# Designing a nanobody against a PemK-like protein

The target is a PemK-like protein from Actinomycetes.

Target sequence: MEDYRGDGVVDYAPKPDGKPDTGEIVWTWVAFEDEPGQGKDRPVLLIGHDGPWLLGLMLTSKDHVQGSAVEPDSGRDYVDVGSGTWDAKQRPSEARVDRILRIDPEKIRREGSVLSAQEFQGVAEALRRRHGWR

Starting nanobody, numbered sequentially along the chain: QVQLQESGGGLVQAGGSLRLSCAASGSIDSTSDLGWYRQAPGKEREFVATISRRRYTKYADSVKGRFTISRDNAKNTVYLQMNSLKPEDTAVYYCAVVRRDIDTGEPIPLYWGQGTQVTVSS

A model of the two together, with the target as the first chain:
Amino acid sequence: MEDYRGDGVVDYAPKPDGKPDTGEIVWTWVAFEDEPGQGKDRPVLLIGHDGPWLLGLMLTSKDHVQGSAVEPDSGRDYVDVGSGTWDAKQRPSEARVDRILRIDPEKIRREGSVLSAQEFQGVAEALRRRHGWR
Amino acid sequence: QVQLQESGGGLVQAGGSLRLSCAASGSIDSTSDLGWYRQAPGKEREFVATISRRRYTKYADSVKGRFTISRDNAKNTVYLQMNSLKPEDTAVYYCAVVRRDIDTGEPIPLYWGQGTQVTVSS
């Protein structure tokens, strides 16, 4: 599934219904950008919808971002999401806002945590700034 | 401090059933996974089942179809219904709070109960 490139609307609507909802962190397969036939299970924050698809942002620890050899002008853009129980080590974490994933709800492998409305607000503001979303 | 207390273990004949319960007390994040592990004599503790806050479940292959995990989020209690028990299911069963490493996805049991013995006779 190709990454999302359209105009989007950020949505926060977690529900206790056993289905993946926006505001929830889930685990799903994410293709590598430079090798689309390869990928890895990654934690993804759900932030919106594109028809039948969910839209999401990859999460990682702040230590992992700083420890990777990310080039200064790579176009990658991260926003802090704080620390929480979505990570067993409760490390400060970030959401990657430049790459918006389209997620098949039926291929989500596991639920994680739900981001608070306050933590999500920071992500929503960053998405609007980065992509011109309303 | 989180404390986990298992109950419902005992002696049962092969083919029988038991239902384990685990009550959590103290400050537990209701979004954490809860799980069951077991340890037979002379063996390493092994995964049995987990259930998330929103009730996504996972089972070890050896128990799939025979065991059912469930949870009551209001009571912070997790259950394991064990049907069609076999002598190989004999073990101390431990309740656990489980979270994942955000970078690797590894499930990490963080807090353990004291364990409850299950003995299945032939």

All structures and binding outcomes here are computed predictions, not measurements.

## The CDR3 loop and its neighbours

How does a binder with Asp101 to Glu, Ile102 to Arg, Asp103 to Lys and Gly105 to Ala compare with its parent, the starting design? It falls far behind in predicted binding, with no reliable pose. In the parent, Ile102 nestles among target Pro43, Leu59 and Trp86, while Asp103 pairs with target Arg91. Positive charges probably suit neither spot.

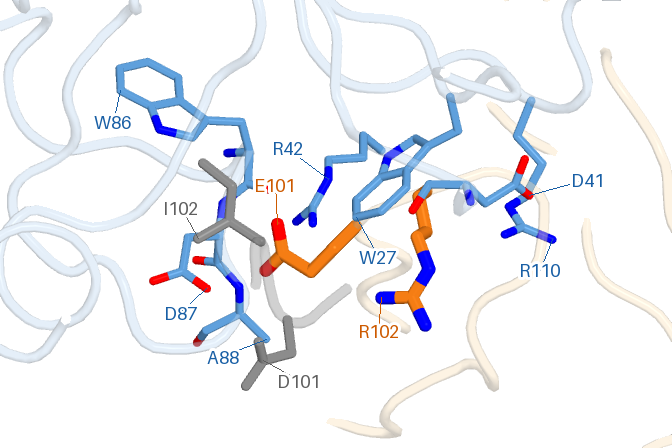
Ile102 to Arg and Asp101 to Glu, overlaid on the parent's pose near target Trp86 and Asp87, with old side chains gray, new ones orange and target residues blue. These views use one predicted model apiece and draw its polar contacts as dashes; some don't hold up in repeat predictions, and the text doesn't count them.

Do Thr31 to His, Ser52 to Val, Arg54 to Gln and Asp103 to Trp compromise recognition? Yes, predicted recognition suffers badly, and the binder cannot be placed with confidence. Asp103 hydrogen-bonds to target Thr60 and Ser61, a polar network that bulky tryptophan is unlikely to preserve. Glutamine also cannot replace Arg54's salt bridge to target Glu111.

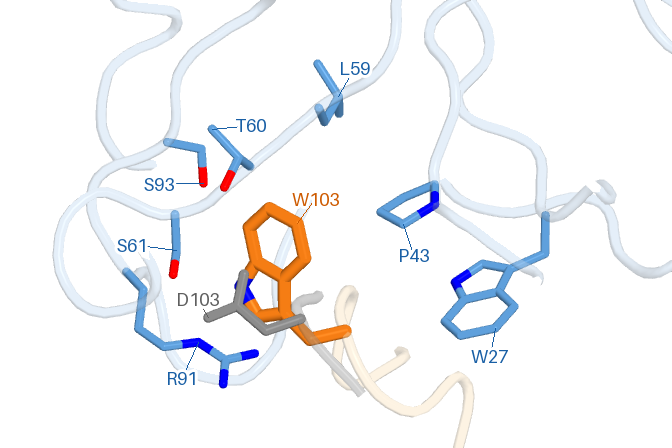
Asp103 to Trp near target Thr60, Ser61 and Arg91.

Does the nanobody bind better with Ser52 to Tyr, Arg54 to Ser, Lys58 to Arg and Asp101 to Trp? No, it is predicted to bind far worse. No clear pose emerges, but the edits remove charges that pair Asp101 with target Lys89 and Arg91, and Arg54 with target Glu111.

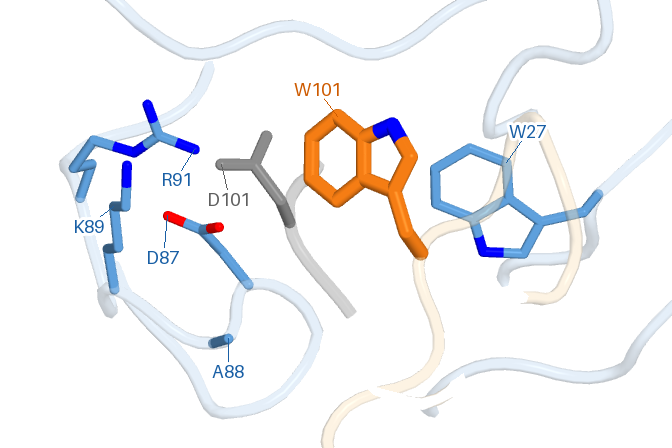
Asp101 to Trp, overlaid on the parent's pose near target Lys89 and Arg91.

Is it true that Arg53 to Lys, Tyr56 to Arg, Ile108 to Pro and Leu110 to Gln would impair recognition? Yes, modelled recognition drops steeply, leaving the pose uncertain. Of these residues, only Ile108 has a substantial contact, with target Ala88. Proline might distort CDR3, but the contacts alone do not explain such a loss.

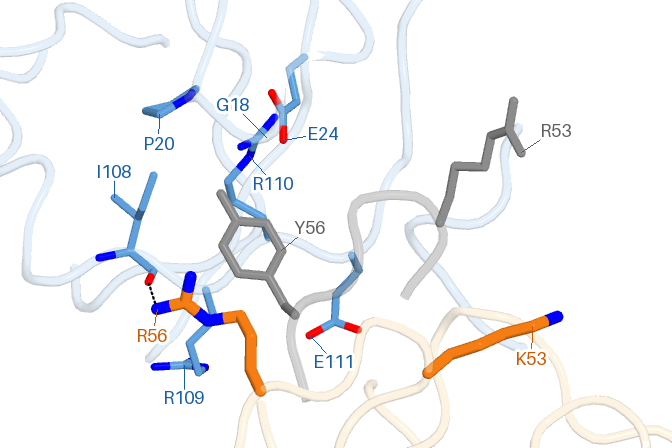
Tyr56 to Arg and Arg53 to Lys near target Arg109, Arg110 and Glu111.

Do Ser52 to Asn, Arg55 to His, Arg100 to Glu and Asp103 to Trp tighten binding? No, predicted binding is much looser, without a dependable pose. Glutamate could relieve repulsion between Arg100 and target Arg110, but any benefit may be swamped by losing Arg100's packing against target Trp27 and the polar bonds of Asp103.

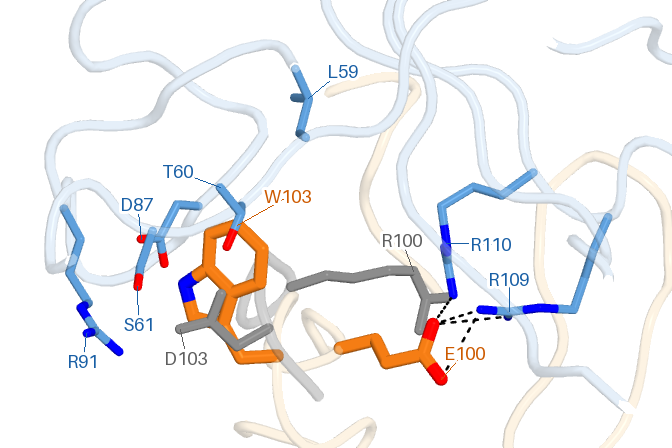
Asp103 to Trp and Arg100 to Glu near target Ser61, Arg91 and Arg110.

How does a variant with Arg53 to His, Arg99 to Ser, Asp101 to Tyr and Asp103 to Tyr stack up? Its computed binding lags far behind the parent's, and its placement is unresolved. Both aspartates that engage target Arg91 are gone, as is the long Arg99 side chain that lies against target Thr85 and Ala88.

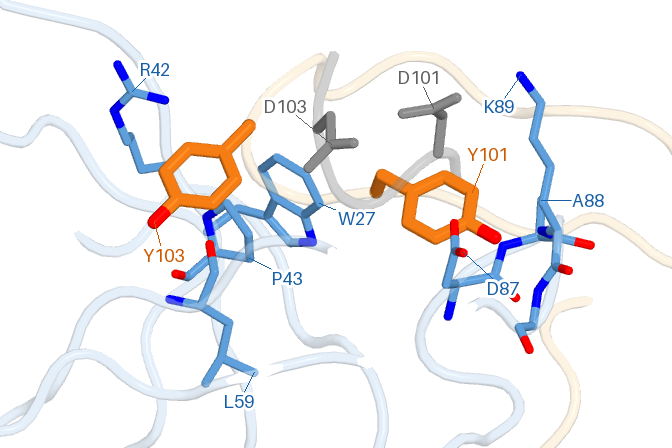
Asp103 to Tyr and Asp101 to Tyr, overlaid on the parent's pose near target Leu59 and Lys89.

Do Asp103 to Arg and Leu110 to Pro compromise recognition? Yes, it is predicted to weaken. Arg103 keeps a hydrogen bond to target Ser61 and finds a salt bridge with target Asp63, but now faces target Arg91 with a like charge. That reversal plausibly outweighs the new pairing, though Pro110, which gives up a light touch on target Ala88, may contribute.

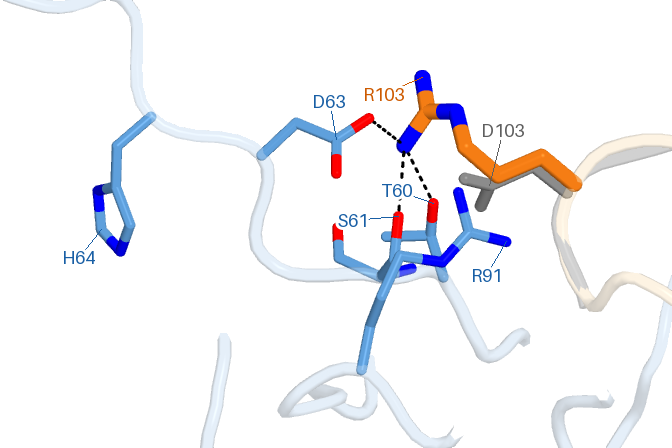
Asp103 to Arg among target Ser61, Asp63 and Arg91.

Is binding better with Ser52 to Lys, Tyr56 to His, Ile102 to Asn and Leu110 to Phe? No, the prediction is far worse and offers no trustworthy pose. Ile102 is the only major contact edited. Asparagine is similar in size but polar, probably a poor match for target Pro43 and Leu59.

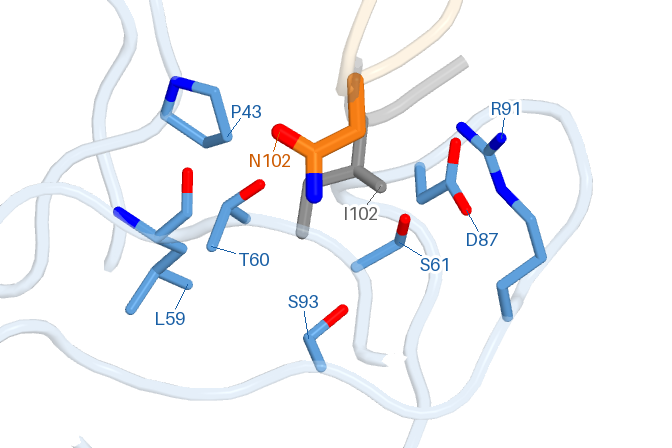
Ile102 to Asn near target Pro43, Leu59 and Thr60.

Would Ser52 to Phe, Arg54 to Tyr, Ile102 to Thr and Gly105 to Glu impair recognition? Yes, severely in the prediction, which cannot settle on a pose. Smaller, more polar threonine may fill Ile102's niche poorly, and the salt bridge to target Glu111 again loses its arginine.

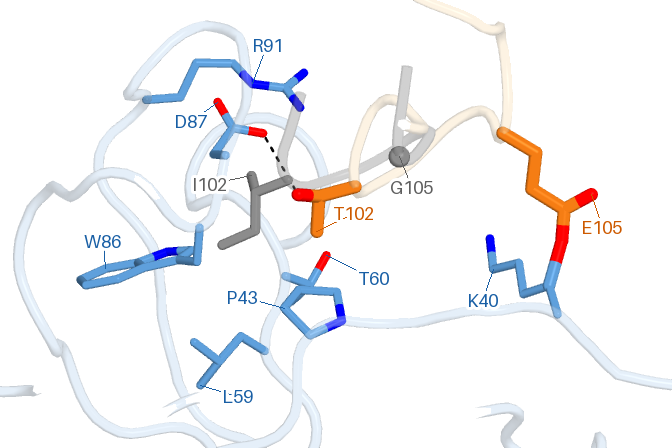
Ile102 to Thr and Gly105 to Glu near target Lys40, Pro43 and Leu59.

Does the binder hold more tightly with Arg54 to Leu, Tyr56 to Arg, Asp101 to Ser and Leu110 to Ser? No, it is expected to hold far less tightly. With the pose in doubt, one likely cause is the removal of salt-bridging charges from both CDR2 and CDR3, at positions 54 and 101.

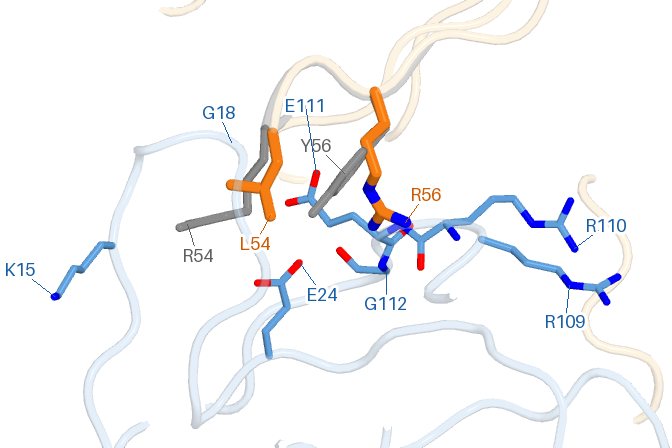
Arg54 to Leu and Tyr56 to Arg, overlaid on the parent's pose near target Arg109 and Glu111.

Where do Asp29 to Tyr and Tyr56 to Val leave the binder relative to its parent? They leave it roughly level in predicted binding, and are not kept. Position 29 loses its hydrogen bond to target Thr85, while Val56 grazes target Arg109 and Leu110 settles against target Ala88. The lost bond seems dispensable or compensated.

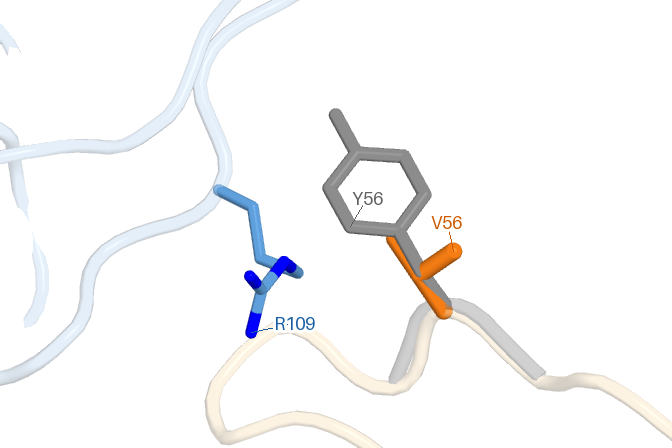
Tyr56 to Val beside target Arg109, with the parent overlaid on the new pose.

Do Ser52 to His and Asp103 to Gln compromise recognition? Yes, computed recognition falls sharply, and no convincing pose remains. Glutamine can hydrogen-bond but lacks the charge to pair with target Arg91. Ser52 has no stable contact to lose, although histidine could crowd the interface. The starting design remains the parent.

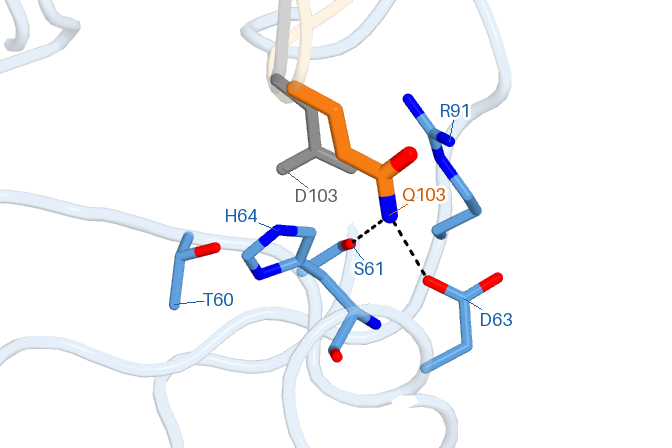
Asp103 to Gln near target Thr60, Ser61 and Arg91.

## CDR1, CDR2 and the strand around target Arg110

Does the nanobody bind better with Thr31 to Ser and Arg53 to Trp? Yes, predicted binding improves, and this variant becomes the parent. Ser31 retains the hydrogen bond to target Thr85 and now rests against that residue and target Ser113. Position 53 goes from brushing target Glu111 to hydrogen-bonding with it through the binder's backbone, so the gain may reflect loop seating more than the tryptophan ring itself.

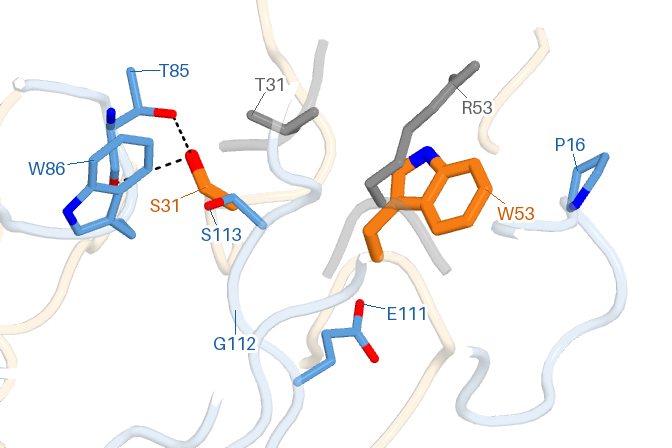
Thr31 to Ser and Arg53 to Trp near target Thr85, Glu111 and Ser113.

Is it true that Ser30 to Arg, Asp33 to Glu, Thr57 to Pro and Ile108 to Val would impair recognition? No, modelled recognition improves, and all four edits carry forward. Glu33, one carbon longer than aspartate, reaches target Arg110 to form a salt bridge. Ser52 and Arg54 also gain hydrogen bonds to the target backbone, at Arg109 and Gly18 respectively.

Arg30 makes only glancing contacts, Pro57 makes no lasting ones, and Val108 keeps the packing against target Ala88. The new bridge is thus a plausible explanation, though this round does not isolate it.

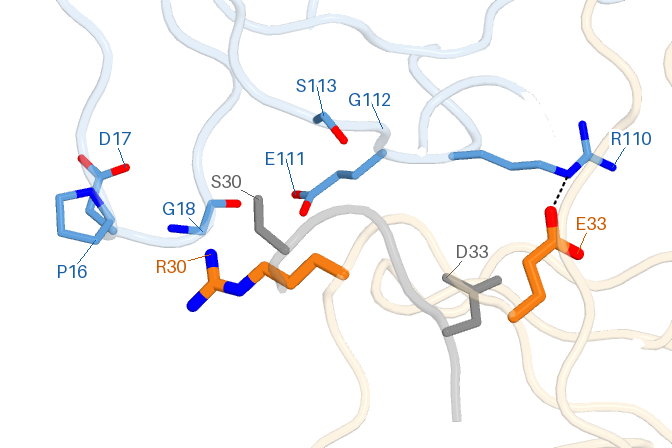
Ser30 to Arg and Asp33 to Glu near target Gly18, Arg110 and Glu111.

Do Arg55 to Met and Thr104 to Ser make binding tighter? No, it is predicted to be about as tight, so the parent stays. Neither position holds the target steadily before or after. Elsewhere, the backbone of Asp103 gains a hydrogen bond to target Lys40, while Lys58 comes near the like-charged target Arg109.

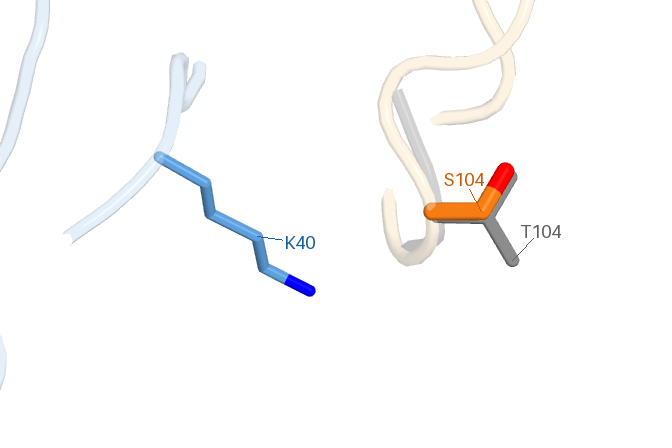
Thr104 to Ser near target Lys40.

How do Arg55 to Met and Thr104 to Ser fare when joined by Lys58 to Glu and Val98 to Ala? This variant moves ahead in predicted binding and becomes the parent. Lys58 pairs with target Asp41 but sits close to the positive target Arg110. Glu58 trades that arrangement for a salt bridge with the arginine, and Arg54 gains contacts with target Ile108 and Arg109.

The first two edits change little on their own, and Ala98 has no persistent target contact. The charge reversal is therefore the likeliest cause, though Ala98 could act indirectly.

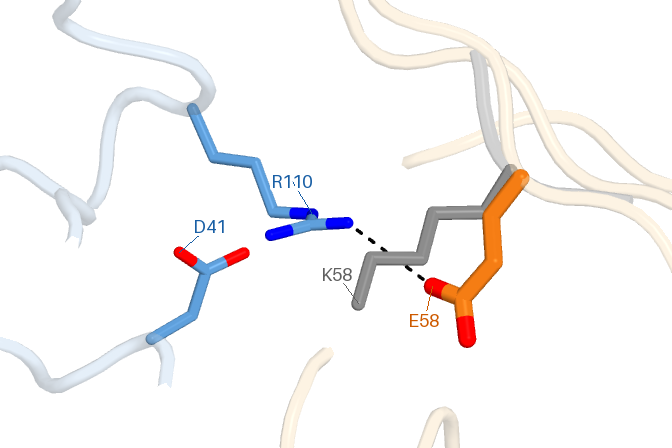
Lys58 to Glu with target Asp41 and Arg110.

Do Ser31 to Gly, Ser52 to Tyr, Tyr56 to Gly and Leu110 to Val compromise recognition? Yes, predicted recognition declines, and the edits are dropped. Position 31 loses its hydrogen bond to target Thr85, and positions 52 and 56 lose theirs to target Arg109. Arg54 also lets go of the backbone of target Gly18. New contacts, including a salt bridge from Arg30 to target Glu24, apparently fail to compensate.

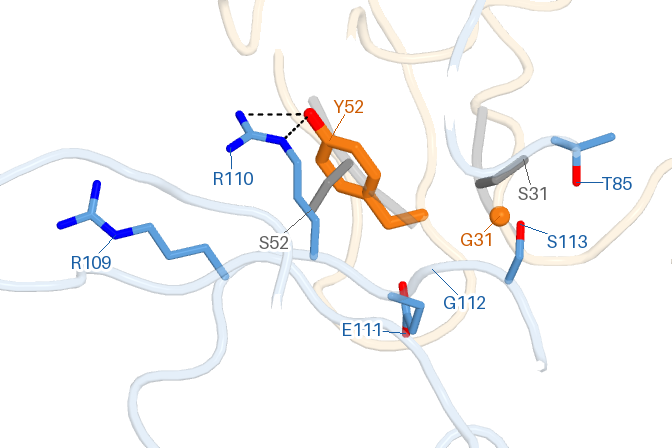
Ser31 to Gly and Ser52 to Tyr near target Thr85, Arg109 and Arg110.

## The charged contacts of CDR2 and CDR3

Is binding better with Glu58 to Asn, Arg99 to Ser, Asp101 to Ala and Ser104 to Leu? No, it is computed to be far worse, with no credible pose, and the parent stands. The edits remove acids that pair with target Arg110, Lys89 and Arg91, and shorten the side chain lying against target Thr85 and Ala88. Any of these losses could contribute.

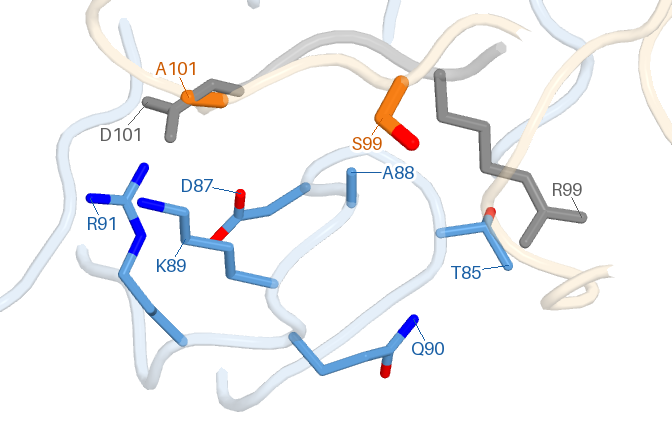
Asp101 to Ala and Arg99 to Ser near target Thr85, Lys89 and Arg91.

## The whole interface

The best design comes from the round that introduces Glu58, and its sequence is: QVQLQESGGGLVQAGGSLRLSCAASGSIDRSSELGWYRQAPGKEREFVATISWRMYPEYADSVKGRFTISRDNAKNTVYLQMNSLKPEDTAVYYCAVARRDIDSGEPVPLYWGQGTQVTVSS

It carries Ser30 to Arg, Thr31 to Ser, Asp33 to Glu, Arg53 to Trp, Arg55 to Met, Thr57 to Pro, Lys58 to Glu, Val98 to Ala, Thr104 to Ser and Ile108 to Val. Its predicted binding is far better than the starting design's, with moderate confidence in the modelled interface.

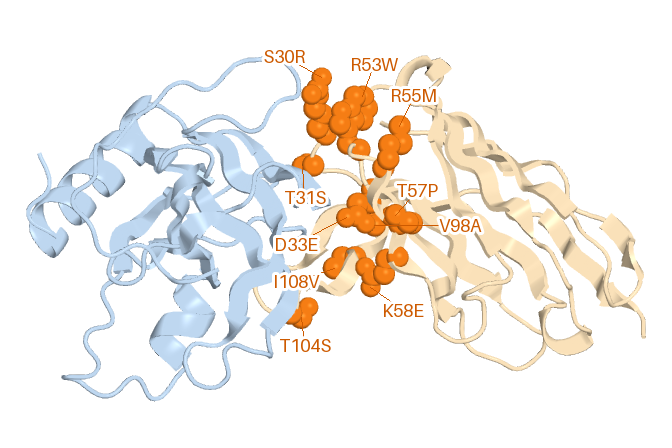
The final complex, with the target pale blue, the binder pale orange and side chains that differ from the start as orange spheres.

In CDR3, the predictions favor a hydrophobic residue between two acids. Ile102 fits against target Pro43 and Leu59, Asp101 pairs with target Lys89 and Arg91, and Asp103 engages target Thr60, Ser61 and Arg91. Every variant that alters this trio fares worse, though always with other edits present. Arg99 and Arg100 add packing alongside.

In CDR1 and CDR2, they favor complementary charges: glutamates at binder positions 33 and 58 for target Arg110, and arginine at 54 for target Glu111. Hydroxyl-bearing side chains complete the site, with Ser31 bonding to target Thr85, and Ser52 and Tyr56 to target Arg109. Binder positions 29 and 55 appear more forgiving.

The predictions argue against polar or charged replacements for Ile102, removing the charges at binder positions 54, 101 and 103, and sacrificing the hydrogen bonds at 31, 52 and 56 together. Bulky residues at 52 and prolines late in CDR3 also appear only in poorer variants, so both deserve caution.